Nanobody variants against a steroid delta-isomerase

The target is a steroid delta-isomerase from the Bacteroidota/Chlorobiota group, possibly a single domain of it.

Target sequence: MKKLFLLCSMLGSFSLLAQKNSPTDLAQQQLKAYNQRNIEAFLEPYSDSVKVYEFPNKLMYKGKETMRKSYAEMFKSFPELNCTLKSRVVVGNTVIDEEKVFIKKGTPLIHAVAIYKIALGKIQEVYFISEK

Starting nanobody (VHH, 120 residues): QWQLVESGGGLVQAGGSLRLSCTASGFTFSLFLMAWYRQTAGNEREWVAFITPDGRKFYAKSVKGRFTISRDNAKNTVYLQMNSLKPEDTAVYYCATLTSSYDYGAYDHWGQGTPVTVSS

Folding the sequences together gives this model.
């Protein structure tokens, strides 16, 4: 009786421990960390070899270390930096976020889209769309 | 100390083009958001464009499709390519790096400006 309840409990716990972060979880983790201006938490969902594009296919940069340098300084420069998620679409391993970004008082609110492609448990590619 | 120097302004006819440059010194240029603003006499400075450290570009509605911001981190230079110029684009154009961090003096840093005149 006690061993059987432990096995059922451990199977339930084992199932939860084996659960991988979904594409939505990864996108949400980096968004939360962005709004906390926590650079290492922000980077955690990204692949070391992440590629970042201006939609549809213009490469902006690649690599988590380039991302670290840019975002660490931006988080320091803008203590009120905040990204509001307006809508989210998920199709398979692709997450599409519509964003409103506040940078600082006296600057316009930025409206943009970020497309995240997930593989191997990490964000591998980002595509940005901005108002033209 | 942080310095920003604009160049490339001048007189141009409506429909023409100009390319402004802004060269930075005294800070690690590649790490900072760069911006262009413009000002007409008696008015506040108006935001024109941003470029983020990672290369994302944003424009005021009045210049979208006509102006392009870019940066060359190797040259510590930000550019504003201005096409299809209108008389309403007549202003002094300022380069800026924006920050609210007290570690950098808590204020935005500005160039002295380069005048642009668009004749009809």
């Amino acid at each position: 009786m006690k061993k059987l309840f432990l096995l059922c409990s451990m199977l339930g716990s084992f199932s939860l421990l084996a659960q991988k972060n979904s594409p939505t979880d990864l996108a949400q983790q980096q968004l939360k960390a962005y709004n906390q201006r926590n650079i290492e938490a922000f980077l955690e969902p990204y692949s070391d070899s992440v590629k970042v594009y201006e939609f549809p296919n213009k490469l902006m940069y690649k690599g988590k270390e380039t991302m670290r340098k840019s975002y660490a300084e931006m988080f320091k420069s803008f203590p009120e930096l905040n990204c509001t998620l307006k809508s989210r679409v998920v199709v398979g391993n692709t997450v599409i976020d519509e964003e409103k970004v506040f940078i600082k008082k006296g600057t316009p609110l930025i409206h943009a889209v970020a497309i995240y492609k997930i593989a191997l448990g990490k964000i591998q590619e980002v595509y940005f769309i901005s108002e033209k | 100390q942080w310095q920003l120097v604009e160049s490339g302004g001048g007189l141009v006819q409506a429909g023409g083009s100009l390319r402004l440059s802004c060269t930075a010194s005294g800070f690690t240029f590649s790490l900072f958001l760069m911006a262009w603003y413009r000002q007409t006499a008696g008015n506040e400075r108006e935001w024109v464009a941003f470029i983020t450290p990672d290369g994302r570009k944003f424009y005021a509605k009045s210049v979208k499709g006509r102006f392009t911001i870019s940066r060359d981190n190797a040259k510590n230079t930000v550019y504003l390519q201005m096409n299809s110029l209108k008389p309403e684009d007549t202003a002094v154009y300022y380069c800026a790096t924006l920050t609210s961090s007290y570690d950098y003096g808590a204020y935005d840093h500005w160039g002295q400006g380069t005048p642009v005149t668009v004749s009809s």

The site includes a helical stretch of the target carrying K69, S70, E73, M74, K76 and S77, loop residues F78, I103, K104 and P108, and strand residues M60, Y61, I110 and F128. The binder's CDR1 and CDR3 lie along the helix, while CDR2 reaches from it to the strands. Numbering is sequential along each chain and follows no antibody scheme.

All structures and effects described here are computed predictions, and real binding may differ. Each variant makes one swap in the parent, the best design up to that point.

(1) K57T, in CDR2, is predicted to diminish binding. The binder's K57 lies near target K58, so a neutral threonine might be expected to relieve repulsion. The variant cannot be placed reliably on the target, however, and the contacts do not explain the loss. K57 stays.

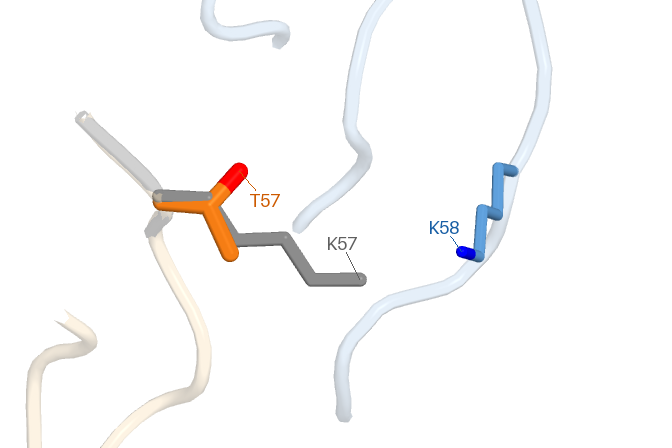
The K57T swap beside target K58, with the old side chain in gray, the new one in orange and the target residue in blue. These views use one predicted model apiece and draw its polar contacts as dashes; some don't hold up in repeat predictions, and the text doesn't count them.

(2) With L98Q, in CDR3, computed binding goes down sharply. The parent's leucine rests against target F78, whereas the variant has no dependable binding geometry. A polar amide is probably a poor partner for that aromatic ring, and the swap is dropped.

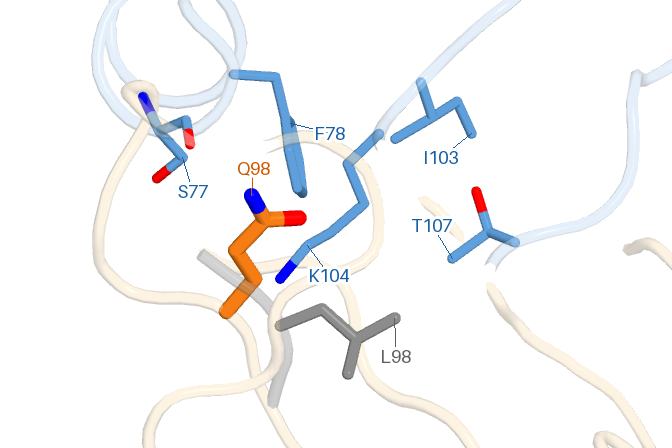
L98Q laid onto the parent's pose, with target S77, F78, I103, K104 and T107.

(3) L31I, in CDR1, is predicted to be very harmful. L31 lies against target K69 and E73, and with isoleucine the placement of the binder becomes uncertain. The two side chains are equal in size and similarly hydrophobic, which suggests that shape matters against this helix. The parent keeps leucine.

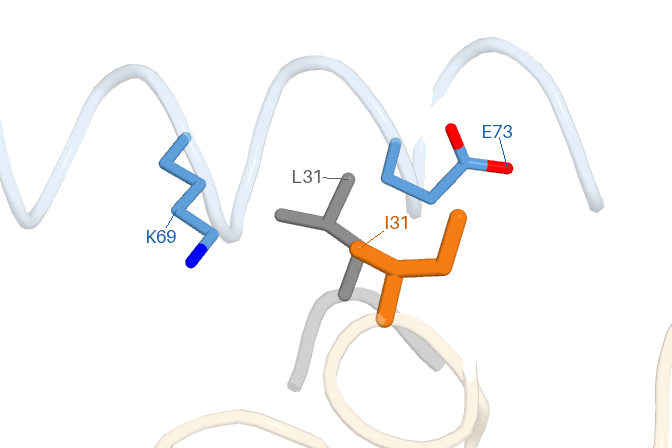
L31I next to target K69 and E73.

(4) F58Y, in CDR2, is predicted to diminish binding greatly. F58 makes a nonpolar contact with target I110, while the tyrosine variant gives no trustworthy complex. The added hydroxyl may lack room or a hydrogen-bond partner on this surface, and the swap is not kept.

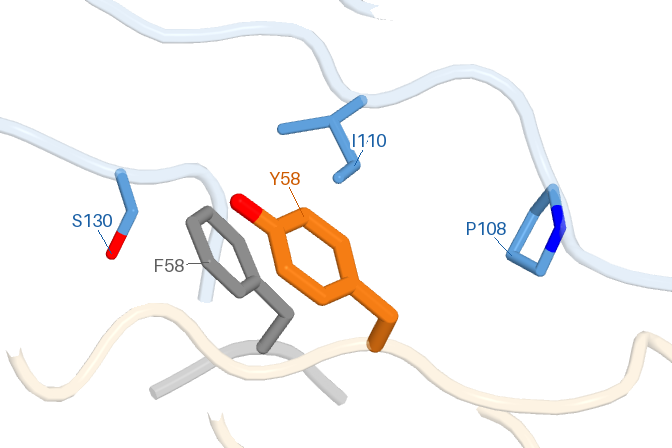
F58Y with target P108, I110 and S130.

(5) Computed binding goes down steeply with L33I, in CDR1. L33 touches target F78 in the parent, but the variant's position is too uncertain to assign contacts. Branching closer to the backbone may disturb the local fit or the shape of the loop. The parent is unchanged.

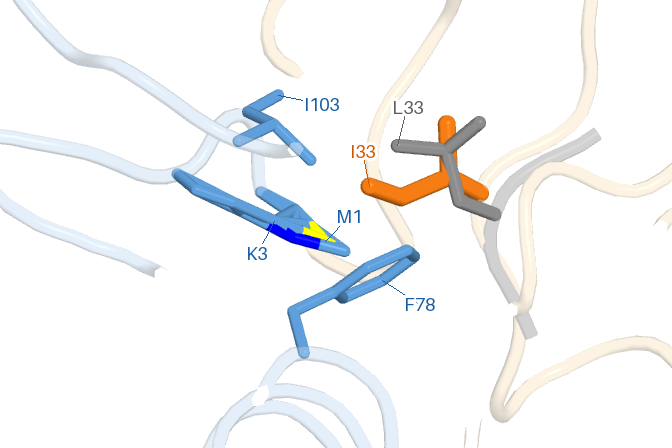
L33I with target residues including F78 and I103.

(6) P53L, in CDR2, is predicted to be strongly harmful. P53 sits against target S70 and M74, and the leucine variant finds no well-defined position on the target. Proline is compact and restricts the backbone, and either property could help seat CDR2 against the helix. P53 is retained.

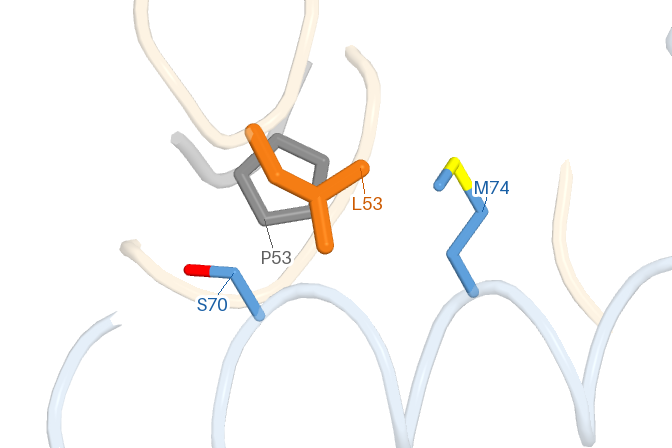
P53L beside target S70 and M74.

(7) D54L, in CDR2, is predicted to boost binding. D54 contacts target Y61 and hydrogen-bonds to Y71; leucine gives up that bond, stays against Y61 and reaches S70. Binder R56 gains contact with target M60, while binder L33, P53 and T99 lose their packing against F78, S70 and S77, respectively. A nonpolar side chain plausibly suits these aromatic surroundings better than a carboxylate, which is costly to remove from water. This variant becomes the parent.

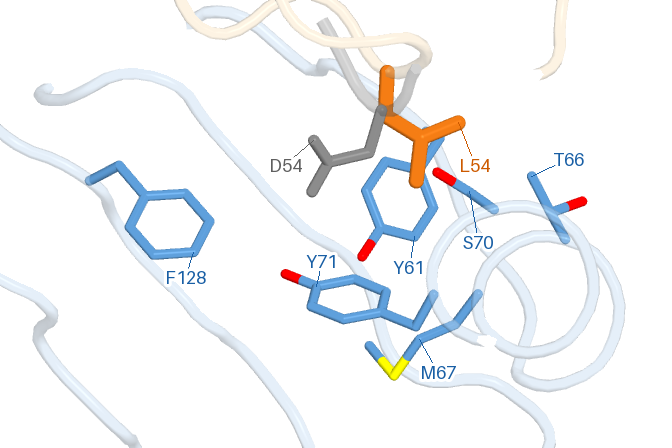
D54L among target Y61, T66, M67, S70, Y71 and F128.

(8) F58P, in CDR2, is predicted to diminish binding severely. In the current parent F58 meets target I110 and S130; with proline, no reliable arrangement emerges. The swap removes the aromatic ring and constrains the backbone, and either change could be responsible. It is not carried forward.

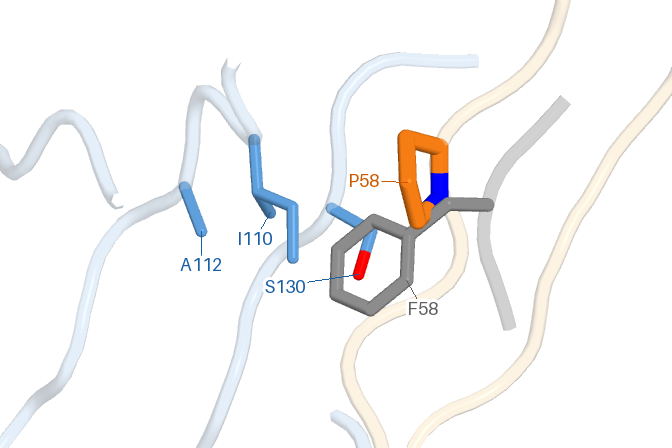
F58P with target I110, A112 and S130.

(9) With T52F, in CDR2, computed binding goes up substantially. T52 has no consistent contact with the target, whereas F52 nestles against M74, I103 and I110. Binder F50 also gains contact with target T107. The ring appears to fill a hydrophobic space between helix, loop and strand that threonine is too short to reach. The parent now carries D54L+T52F.

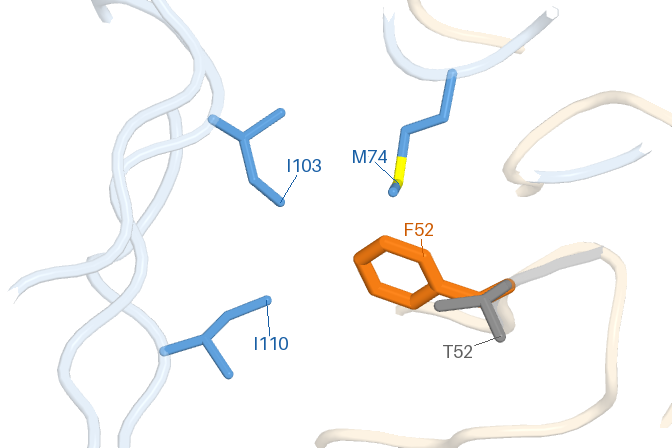
T52F with target M74, I103 and I110.

(10) D108Y, in CDR3, is predicted to be highly harmful. The binder's D108 forms a salt bridge with target K104, which an uncharged tyrosine cannot reproduce, and the variant's docking is unresolved. Loss of the charge pair is the likely cause, although added bulk may contribute. D108 stays.

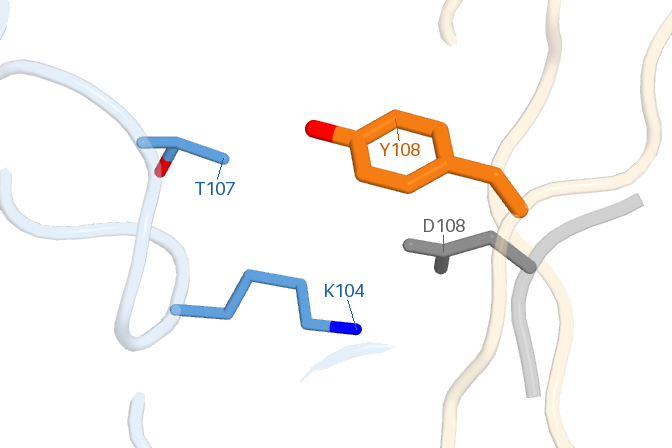
D108Y near target K104 and T107.

(11) R56Y, in CDR2, is predicted to be harmless, leaving computed binding about level. Tyrosine preserves the arginine's contacts with target M60 and F128, leans on Y61 and hydrogen-bonds to Y61 and Y71. Binder L54 also reaches target Y71. The added contacts bring no clear advantage, for reasons the structure does not show, so the parent keeps R56.

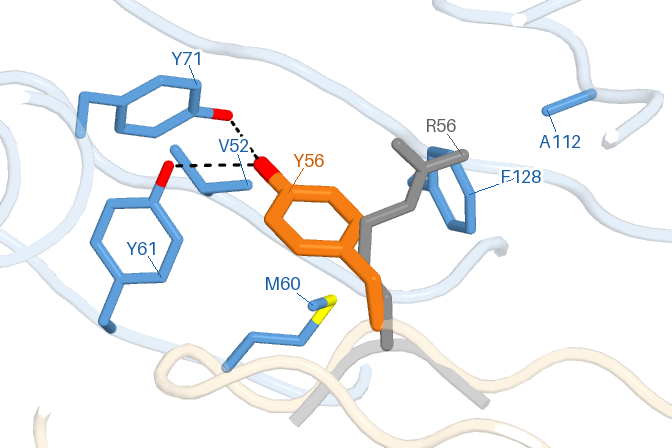
R56Y with target residues including M60, Y61, Y71 and F128.

(12) Computed binding goes down markedly with P53R, in CDR2. Proline only grazes target S70 in this parent, and arginine makes fuller contact with it. Elsewhere, however, binder L31 loses target K69, F32 loses E73 and F50 loses I103. As with leucine here, a larger residue without proline's backbone restraint may unseat the surrounding loops. The swap is discarded.

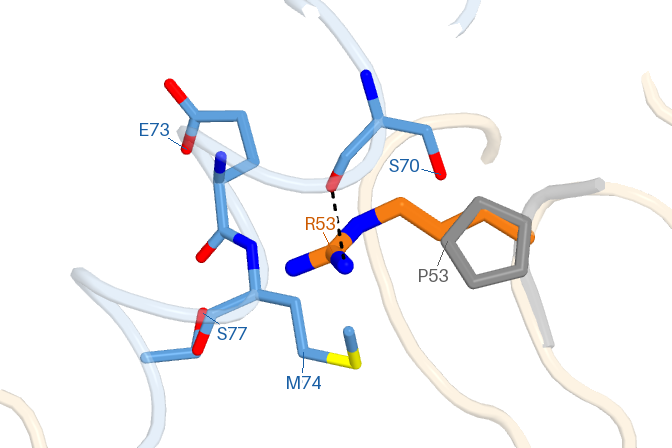
P53R alongside target S70, E73, M74 and S77.

(13) S101Q, in CDR3, is predicted to be harmful. S101 lies against target K76, whereas glutamine merely brushes S77. Binder D103 loses its packing and salt bridge with K76, and binder S100 loses its hydrogen bond to target K104. The longer side chain seems to shift CDR3 away from its polar partners, and serine is kept.

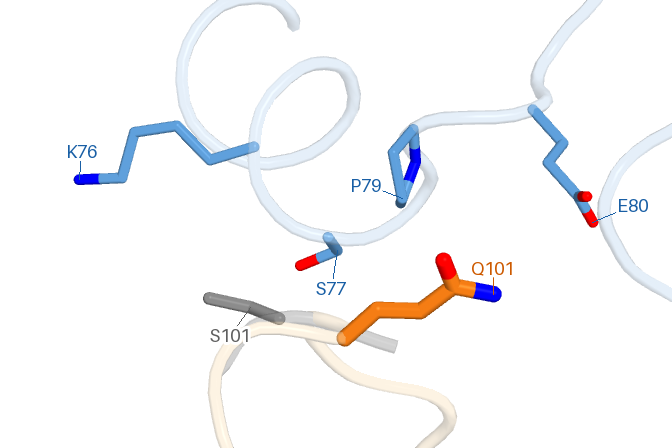
S101Q with target K76, S77, P79 and E80.

(14) Y104F, in CDR3, is predicted to diminish binding. Y104 rests on target E73 and K76 and hydrogen-bonds to both, while phenylalanine retains only the packing against E73. Since the swap removes just the hydroxyl, that group probably secures the ring between these charged residues. The parent stands.

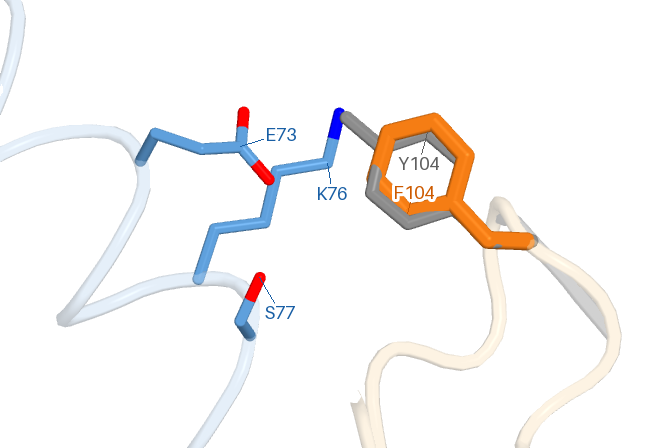
Y104F beside target E73, K76 and S77.

(15) L31R, in CDR1, is predicted to be very harmful. Arginine stays against target E73 but loses the leucine's contact with K69, possibly through charge repulsion. Binder S100 and Y104 lose hydrogen bonds to target K104 and K76, respectively, and the bond from binder T99 moves to the backbone of target S77. Binder L33 regains target F78 and binder K64 bonds to the backbone of target K132, apparently without compensating. Together with L31I, this suggests a need for both the shape and the nonpolar character of leucine, which is retained.

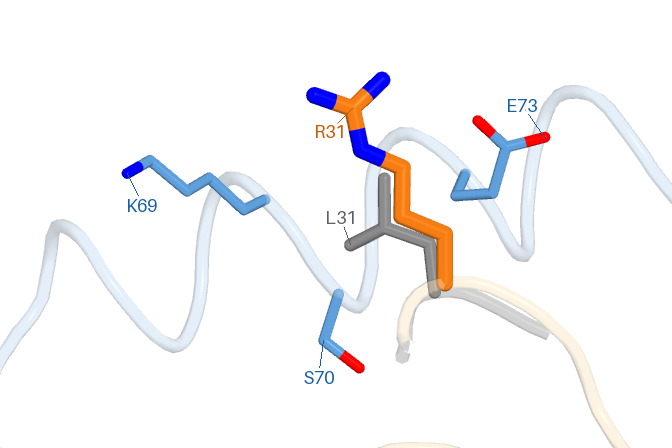
L31R with target K69, S70 and E73.

(16) With F58G, in CDR2, computed binding goes down sharply. Glycine holds neither of the ring's contacts with target I110 and S130, and binder F50 loses target T107 and P108. Given the tyrosine and proline results, this position seems to need a closely fitting nonpolar ring, which may also steady F50. The swap is not adopted.

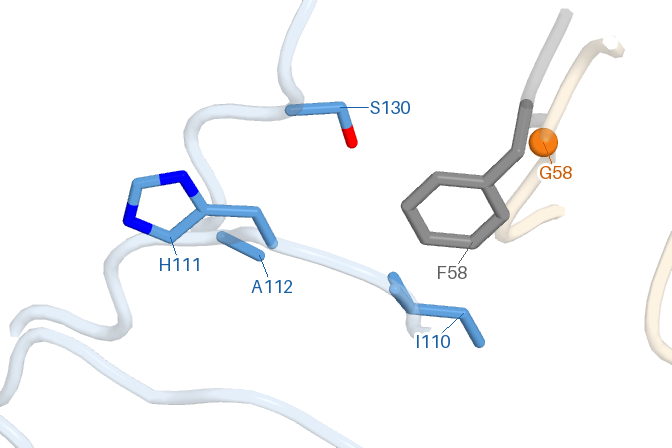
F58G with target I110, H111, A112 and S130.

The best design overall is T52F+D54L. Its interface is modelled with confidence, and its predicted binding is far better than that of the starting nanobody.

Final sequence: QWQLVESGGGLVQAGGSLRLSCTASGFTFSLFLMAWYRQTAGNEREWVAFIFPLGRKFYAKSVKGRFTISRDNAKNTVYLQMNSLKPEDTAVYYCATLTSSYDYGAYDHWGQGTPVTVSS

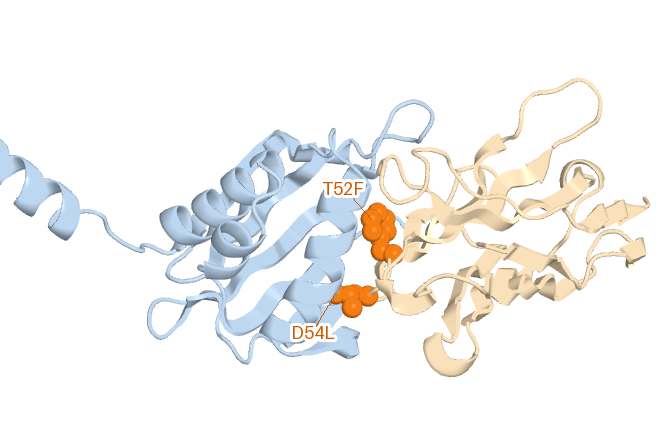
The whole final complex, with the target in pale blue, the binder in pale orange and the side chains changed by T52F+D54L as orange spheres.

Against this target, the predictions favor a largely hydrophobic CDR2. Binder position 52 benefits most, from a phenylalanine spanning target M74, I103 and I110. Position 54 prefers leucine to aspartate beside target Y61, and position 58 prefers phenylalanine against I110 and S130. Position 56 accepts either arginine or tyrosine over target M60 and F128. Outside CDR2, leucine is favored at 31, against target K69 and E73, and at 98, against F78.

In CDR3 the predictions also favor matched polar groups: acidic D103 and D108 opposite target K76 and K104, the Y104 hydroxyl at target E73 and K76, and a small serine at 101. Changes to avoid in the binder include removing the charge at 108 or the hydroxyl at 104, enlarging P53 or S101, replacing F58, and putting polar or charged groups at 31 or 98. Binder L33 and K57 are best kept, although the final contacts do not show why. Even conservative swaps, such as leucine to isoleucine or phenylalanine to tyrosine, can greatly diminish predicted binding at this site.